Designing a minibinder for the pyocin activator protein PrtN

The target is the pyocin activator protein PrtN from Rhodobacterales, or possibly one domain of it: MNTAIMMMAMYNAQAIIDSEKVAQDWFELSVGKFHEKIRAGQIKLPLVLIEEESQKCAKGIHLIDFADYIDARHAAEKELKLMGH

The starting binder is: MEEAKKYLEEIMELFEKYSDKLYEENKEYFEAFKEVLEDVDEDMEEEVENFLKNTAEEIKESLGDEEELEEIFKKIVEFGSMVFPKIMRKILNQ

Structure prediction before any mutation:
Amino acid sequence: MNTAIMMMAMYNAQAIIDSEKVAQDWFELSVGKFHEKIRAGQIKLPLVLIEEESQKCAKGIHLIDFADYIDARHAAEKELKLMGH
Amino acid sequence: MEEAKKYLEEIMELFEKYSDKLYEENKEYFEAFKEVLEDVDEDMEEEVENFLKNTAEEIKESLGDEEELEEIFKKIVEFGSMVFPKIMRKILNQ
Repeated sequence: MNTAIMMMAMYNAQAIIDSEKVAQDWFELSVGKFHEKIRAGQIKLPLVLIEEESQKCAKGIHLIDFADYIDARHAAEKELKLMGH
Repeated sequence: MEEAKKYLEEIMELFEKYSDKLYEENKEYFEAFKEVLEDVDEDMEEEVENFLKNTAEEIKESLGDEEELEEIFKKIVEFGSMVFPKIMRKILNQ
């Protein structure tokens, strides 16, 4: 699945996506809850800082890392369906 | 979903017929969209099918006008940008 192509179109080829937008669009979580799950290891996505001057809300996710995460979750779900008689 | 895949293939053929340049520049997006259709569930089948059907008709009505084809492609991307996260949210929230 070529998730990166879809995401580049969705996010206008931005290399780093605002983590709040990812939380809302894909997880239906508040940004605080989303970050909490990432820190706990429940969502295996690296968080990065977007801007040095913004300390509370300016965190992002590399588009490529997110595309890889989605591909991995999709592959795992597809594997479970094949095995989940 | 067979009808939706059929409409998407028709859309791709029409883009290629009317503007080889626009088709070749965006071929990878069309292929990615086709893969997304395989994961569309019952909730979204009708919405996806209707969008693709109406879009194929819109392309035919454009009669190959390049500006209309570009606008139609933007609508396709906007629709895909709504559909893809919606499908994946069910997997991600389990």

Nothing here has been measured at the bench; all structures and effects on binding are computed predictions.

What verdict would you give the binder edit p.Arg89His for binding the target? Unfavourable; predicted binding goes down. Arg89, on the binder's fourth helix, lies against target Trp26, hydrogen-bonds to the backbone of target Asp25 and forms a salt bridge with target Glu28. With histidine there, the binder cannot be placed reliably. A shorter, mostly uncharged side chain probably cannot replace those polar links. The starting design remains the running best.

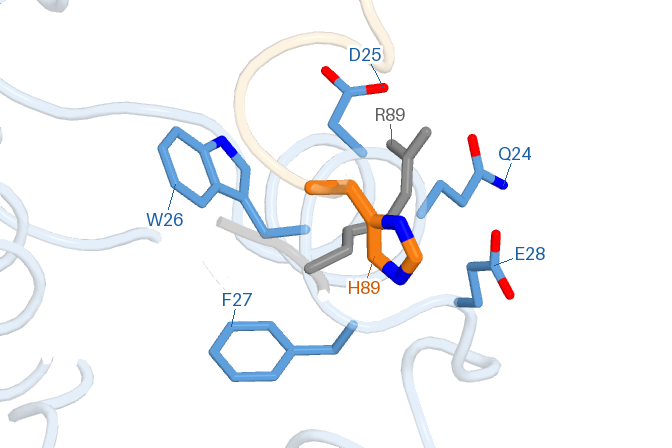
Binder edit p.Arg89His beside target Asp25, Trp26 and Glu28, with the old side chain in gray, the new one in orange and target residues in blue. Each close-up shows one of several predicted models, with close polar atoms joined by dashes; the discussion ignores those that don't recur across predictions.

Which direction does affinity move with p.Ala32Ser, p.Phe84Leu and p.Pro85Arg together? Upward, by prediction. On the binder's second helix, Ser32 keeps alanine's contact with target Met6 but loses Ile5. On the fourth, Leu84 meets target Met1, Thr3, Met6 and Trp26, as phenylalanine did, while Arg85 adds target Asp25 to proline's contacts with Met10 and Trp26. Binder Asn93 also gains a hydrogen bond to the backbone of target Trp26. The helix may sit more comfortably, but no single edit can take the credit. All three are carried forward in the new running best.

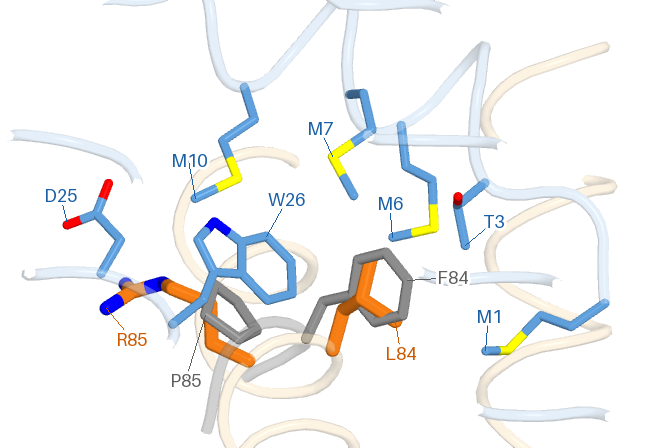
Binder edits p.Phe84Leu and p.Pro85Arg, with target Met1, Thr3, Met6, Met10, Asp25 and Trp26.

Would a variant with p.Ser81Glu, p.Arg89Val and p.Gln94Gly bind better or worse than the running best? Worse, the model says. Binder Glu81 still touches target Met10, but brings a negative charge close to target Asp25. Val89 stays against target Trp26 and Glu28 without arginine's hydrogen bond or salt bridge, and Gly94, at the binder's tail, gives up a faint contact with target Glu77. Elsewhere, binder Val36 gains target Met1 and binder Arg85 loses target Met10. Repulsion and the missing polar links are both plausible causes.

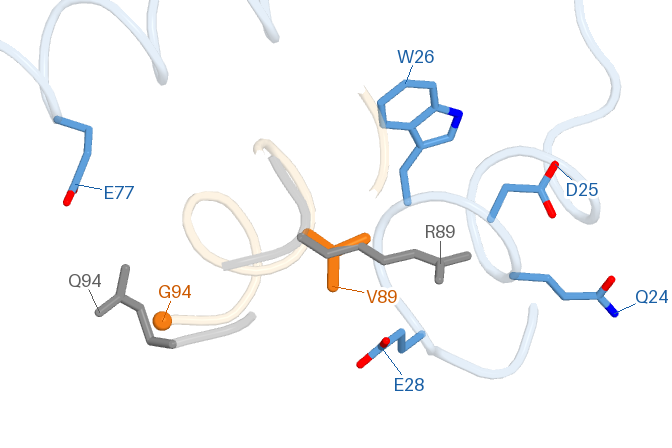
Binder edits p.Arg89Val and p.Gln94Gly, with target Asp25, Trp26, Glu28 and Glu77.

Does combining p.Tyr29Arg, p.Arg85Lys and p.Arg89Leu reduce binding? Yes, predicted binding falls sharply, and no dependable arrangement of the complex emerges. Binder Tyr29, on the second helix, covers target Ile5, Met6 and Ala9, a nonpolar patch likely to suit a ring better than a charge. Leucine at 89 cannot form the salt bridge to target Glu28, while lysine at 85 at least keeps the positive charge. This step does not separate their effects.

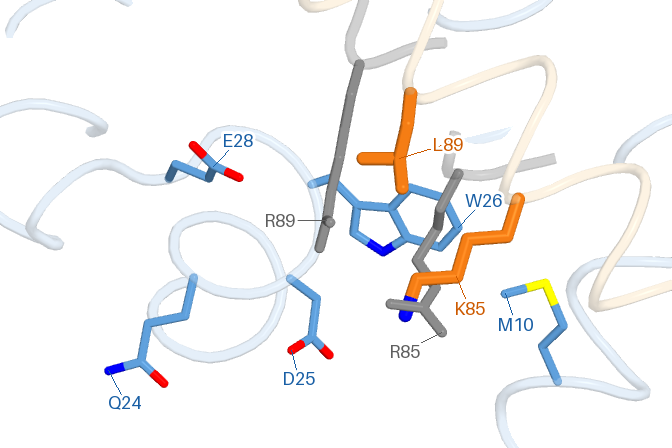
Binder edits p.Arg89Leu and p.Arg85Lys, with target Met10, Asp25, Trp26 and Glu28.

How would you judge p.Lys86Arg? Neutral; computed binding is about flat. Although position 86 is on the binder's fourth helix, neither side chain makes a lasting contact with the target, and the charge is unchanged. Binder Asn93 loses its hydrogen bond to target Trp26 and its contact with target Phe27, apparently at little cost. The running best keeps its lysine.

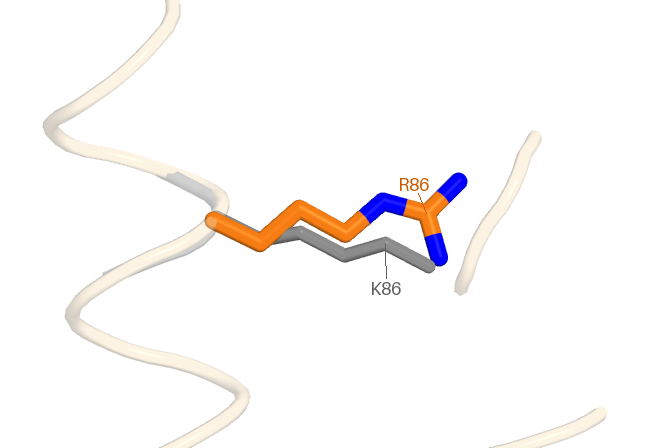
Binder edit p.Lys86Arg, with no target residue near enough to draw.

Where does affinity go with p.Asp20Pro, p.Glu68Lys and p.Arg85Pro? Nowhere much; the prediction stays put. Binder positions 20 and 68, on the second and fourth helices, have no steady target partner before or after. The restored Pro85 touches target Met10 and Trp26 but not Asp25. Binder Leu84 also loses target Met1, and binder Asn93 loses target Trp26 and Phe27. This suggests that Arg85 is dispensable, though the accompanying edits could mask an effect. None is kept.

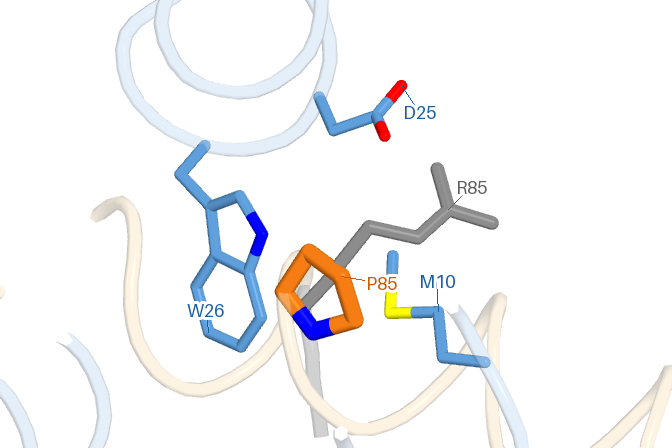
Binder edit p.Arg85Pro, with target Met10, Asp25 and Trp26.

Would the p.Gly80Lys variant bind better or worse than the running best? Far worse, according to the model, which cannot settle on a bound position. Gly80, on the binder's fourth helix, only grazes target Met6. A light contact need not mean spare room, however. A long, charged lysine probably crowds this nonpolar part of the interface or disturbs the binder's own packing.

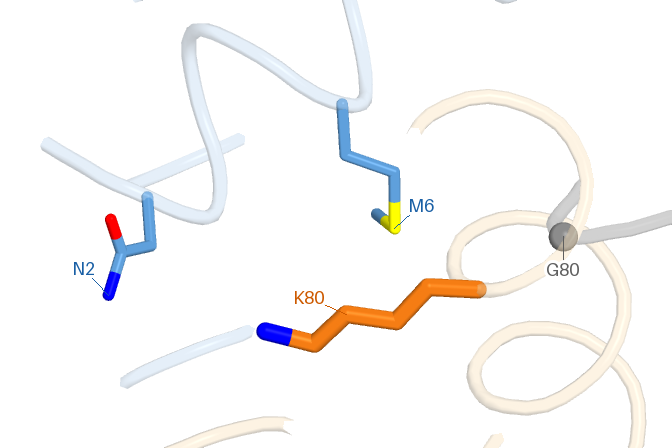
Binder edit p.Gly80Lys, with target Asn2 and Met6.

Does p.Leu92Glu reduce binding to the target? Yes, the predicted loss is large. Leu92, near the end of the binder's fourth helix, nestles among target Trp26, Phe27, Tyr69, Ile70 and Arg73. The glutamate variant gives no trustworthy complex to inspect. The likely problem is the cost of burying a charge among aromatic and aliphatic side chains, which the nearby target arginine seems unable to repay.

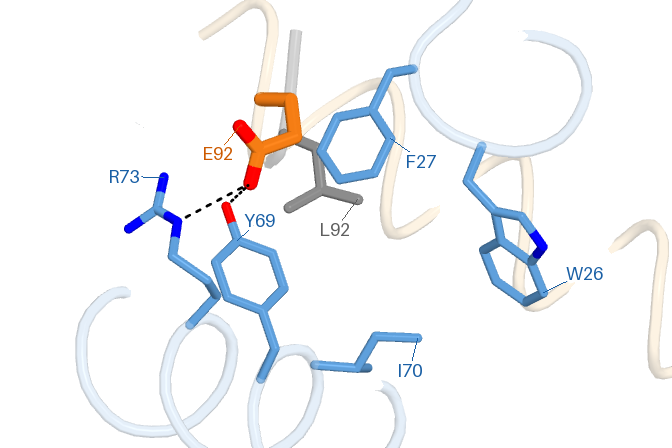
Binder edit p.Leu92Glu, with target Trp26, Phe27, Tyr69, Ile70 and Arg73.

What is your verdict on p.Glu28Arg, p.Val36Trp and p.Ile91Met together? Strongly unfavourable; modelled binding drops steeply, and the binder's placement becomes uncertain. In the running best, the second helix sets binder Glu28 against target Ile5 and binder Val36 against target Met6. Binder Ile91 touches target Arg73, His74 and Glu77, and its backbone hydrogen-bonds to that arginine. Tryptophan may be too bulky for valine's place, but the charge reversal or the more flexible methionine could also contribute.

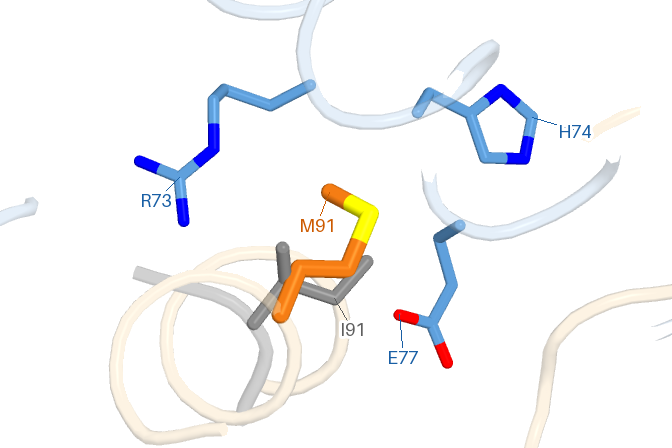
Binder edit p.Ile91Met, with target Arg73, His74 and Glu77.

Which way does affinity move with p.Ser81Met, p.Arg85Val and p.Met88Leu? A long way downward in the prediction, with no reliable bound structure. All three lie along one face of the binder's fourth helix, where Ser81 meets target Met10, Arg85 meets target Met10, Asp25 and Trp26, and Met88 reaches target Trp26, Ile70 and His74. Extra bulk at 81 or branching at 85 or 88 might spoil the fit. Whichever matters, making this face more hydrophobic is not enough.

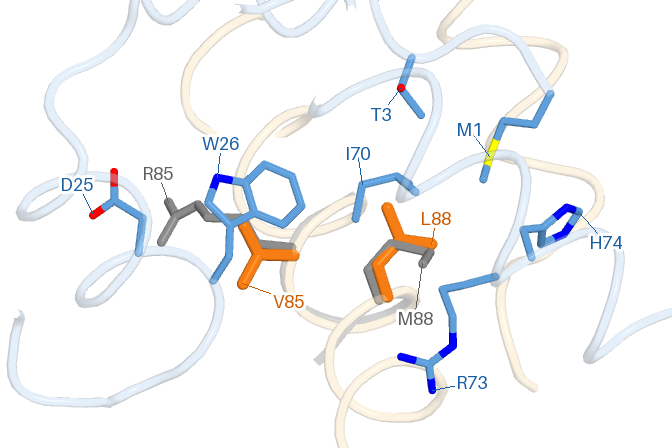
Binder edits p.Met88Leu and p.Arg85Val, with target residues including Asp25, Trp26, Ile70 and His74.

Would you expect p.Leu84Asp to bind better or worse than the running best? Much worse, as computed. Binder Leu84 sits among target Met1, Thr3, Met6 and Trp26, and with aspartate the model finds no convincing way to dock. Both phenylalanine and leucine make those contacts, so the site appears to want a nonpolar side chain. Aspartate would fill less of it and have to shed water without a positive partner.

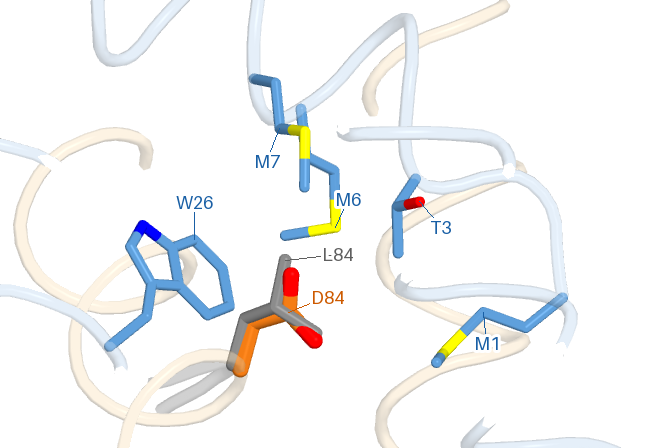
Binder edit p.Leu84Asp, with target Met1, Thr3, Met6, Met7 and Trp26.

Do p.Glu28His, p.Val36Phe and p.Leu92Ala together reduce binding? Yes, predicted binding is far lower, and the new contacts cannot be assigned with confidence. Binder Glu28 and Val36 ordinarily touch target Ile5 and Met6, respectively. Alanine at 92 would leave much of the pocket around target Trp26, Phe27 and Tyr69 empty, and position 36 again receives a large ring. Either could hurt, but this step isolates none of its edits.

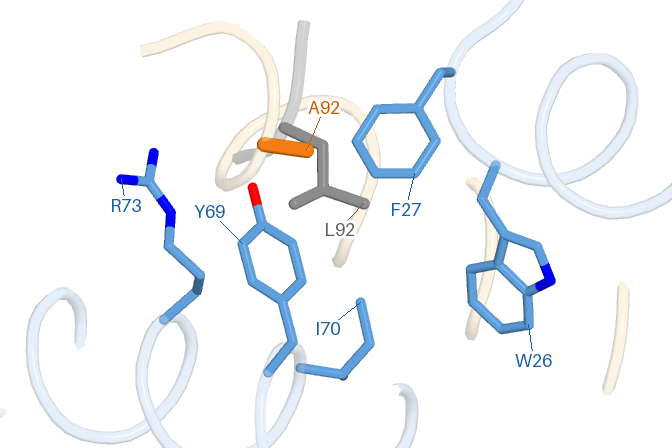
Binder edit p.Leu92Ala, with target Trp26, Phe27, Tyr69, Ile70 and Arg73.

What verdict does p.Arg89Pro deserve? Very unfavourable; expected binding plunges, leaving no well-defined complex. Like histidine, proline is a poor stand-in for binder Arg89 in its links to the backbone of target Asp25 and the side chain of target Glu28. It also lacks the backbone hydrogen that a helix uses, so it may distort the turn carrying binder Met88 and Leu92.

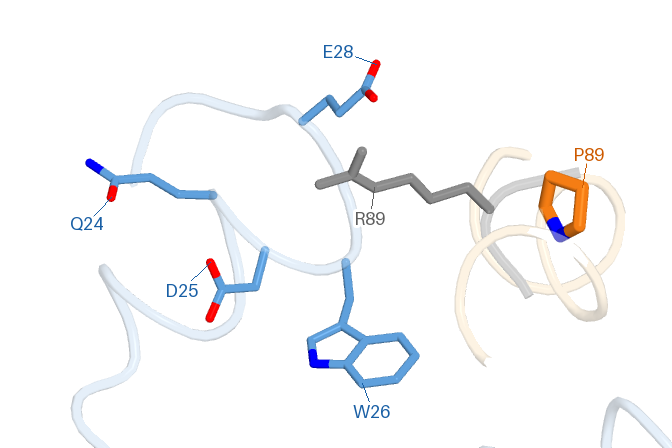
Binder edit p.Arg89Pro, with target Gln24, Asp25, Trp26 and Glu28.

In which direction does p.Arg85Leu take affinity? Neither; modelled affinity stays about where it is. Leucine touches target Met10, Asp25 and Trp26 just as arginine does, although binder Leu84 loses target Met1. Position 85 therefore seems to offer packing surface with no need for a positive charge, in keeping with the earlier return to proline. Arg85 stays in the running best.

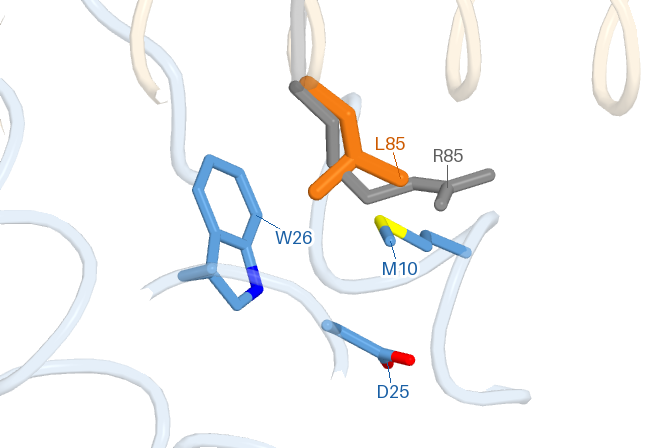
Binder edit p.Arg85Leu, with target Met10, Asp25 and Trp26.

Would the p.Lys5Phe variant bind better or worse than the running best? Better, the prediction says. Position 5 lies on the binder's first helix, and neither lysine nor phenylalanine holds any steady contact with the target, so the contacts do not explain the gain. An effect on the binder's own fold is only a guess. Phe5 is carried forward.

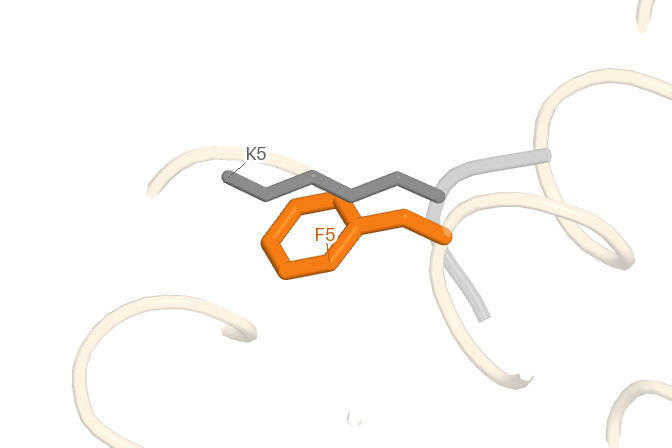
Binder edit p.Lys5Phe, with no target residue within drawing distance.

Does p.Gly80Ala reduce binding to the target? No, it increases predicted binding. Binder Ala80 brushes target Met6 only lightly, as glycine does, and binder Ile91 loses its contact with target His74, so added contacts are not the explanation. Alanine favours a helix more than glycine does, and its methyl group may steady the fourth helix while fitting where lysine apparently cannot. The edit joins the running best.

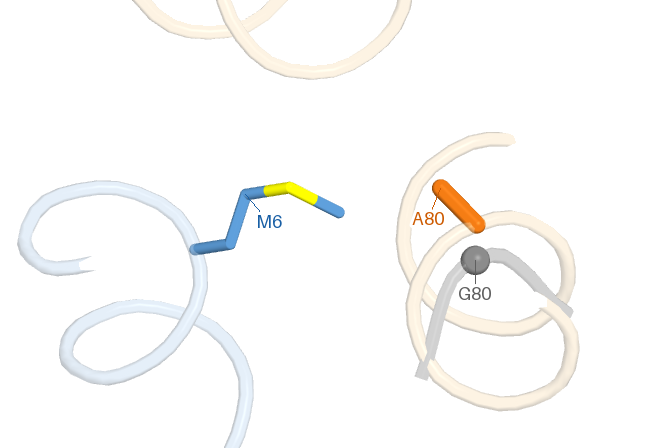
Binder edit p.Gly80Ala, with target Met6.

The best design overall carries p.Lys5Phe, p.Ala32Ser, p.Gly80Ala, p.Phe84Leu and p.Pro85Arg. It is predicted to bind far better than the start, with a confidently modelled interface. Its sequence is: MEEAFKYLEEIMELFEKYSDKLYEENKEYFESFKEVLEDVDEDMEEEVENFLKNTAEEIKESLGDEEELEEIFKKIVEFASMVLRKIMRKILNQ

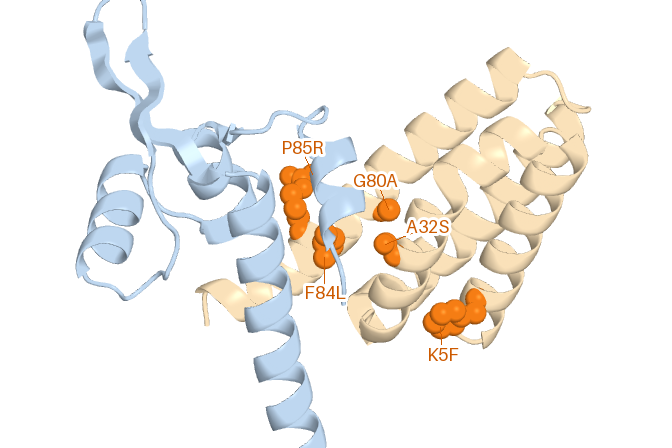
The whole final complex, with the target in pale blue, the binder in pale orange and side chains that differ from the start as orange spheres.

What, then, does this target want from a binder? The predictions favour a helix that presents nonpolar side chains around target Trp26. Binder Leu84 covers the side towards target Met1 and Met6, binder Met88 reaches target Ile70 and His74, and binder Leu92 fills the pocket by target Phe27 and Tyr69. Alongside, the binder's second helix lays Tyr29, Ser32 and Val36 over target Met6 and its neighbours.

At the rim, the predictions favour arginine at binder position 89, pairing with target Glu28 and bonding to the backbone of target Gln24 and Asp25. Other modelled hydrogen bonds, not tested singly, join binder Ser32 and Glu35 to target Asn2, Asp39 to target His74, the Ile91 backbone to target Arg73, Asn93 to target Trp26, and Gln94 to target Glu77. Binder position 80 does best with alanine among the residues tried, position 85 accepts arginine, leucine and probably proline, and Phe5 helps for reasons unknown.

The predictions argue against an acidic side chain at binder position 84 or 92, lysine at 80, and replacing Arg89. Less certainly, because those edits come in groups, they also discourage arginine at 29, large rings at 36, larger side chains at 81, leucine at 88 and alanine at 92.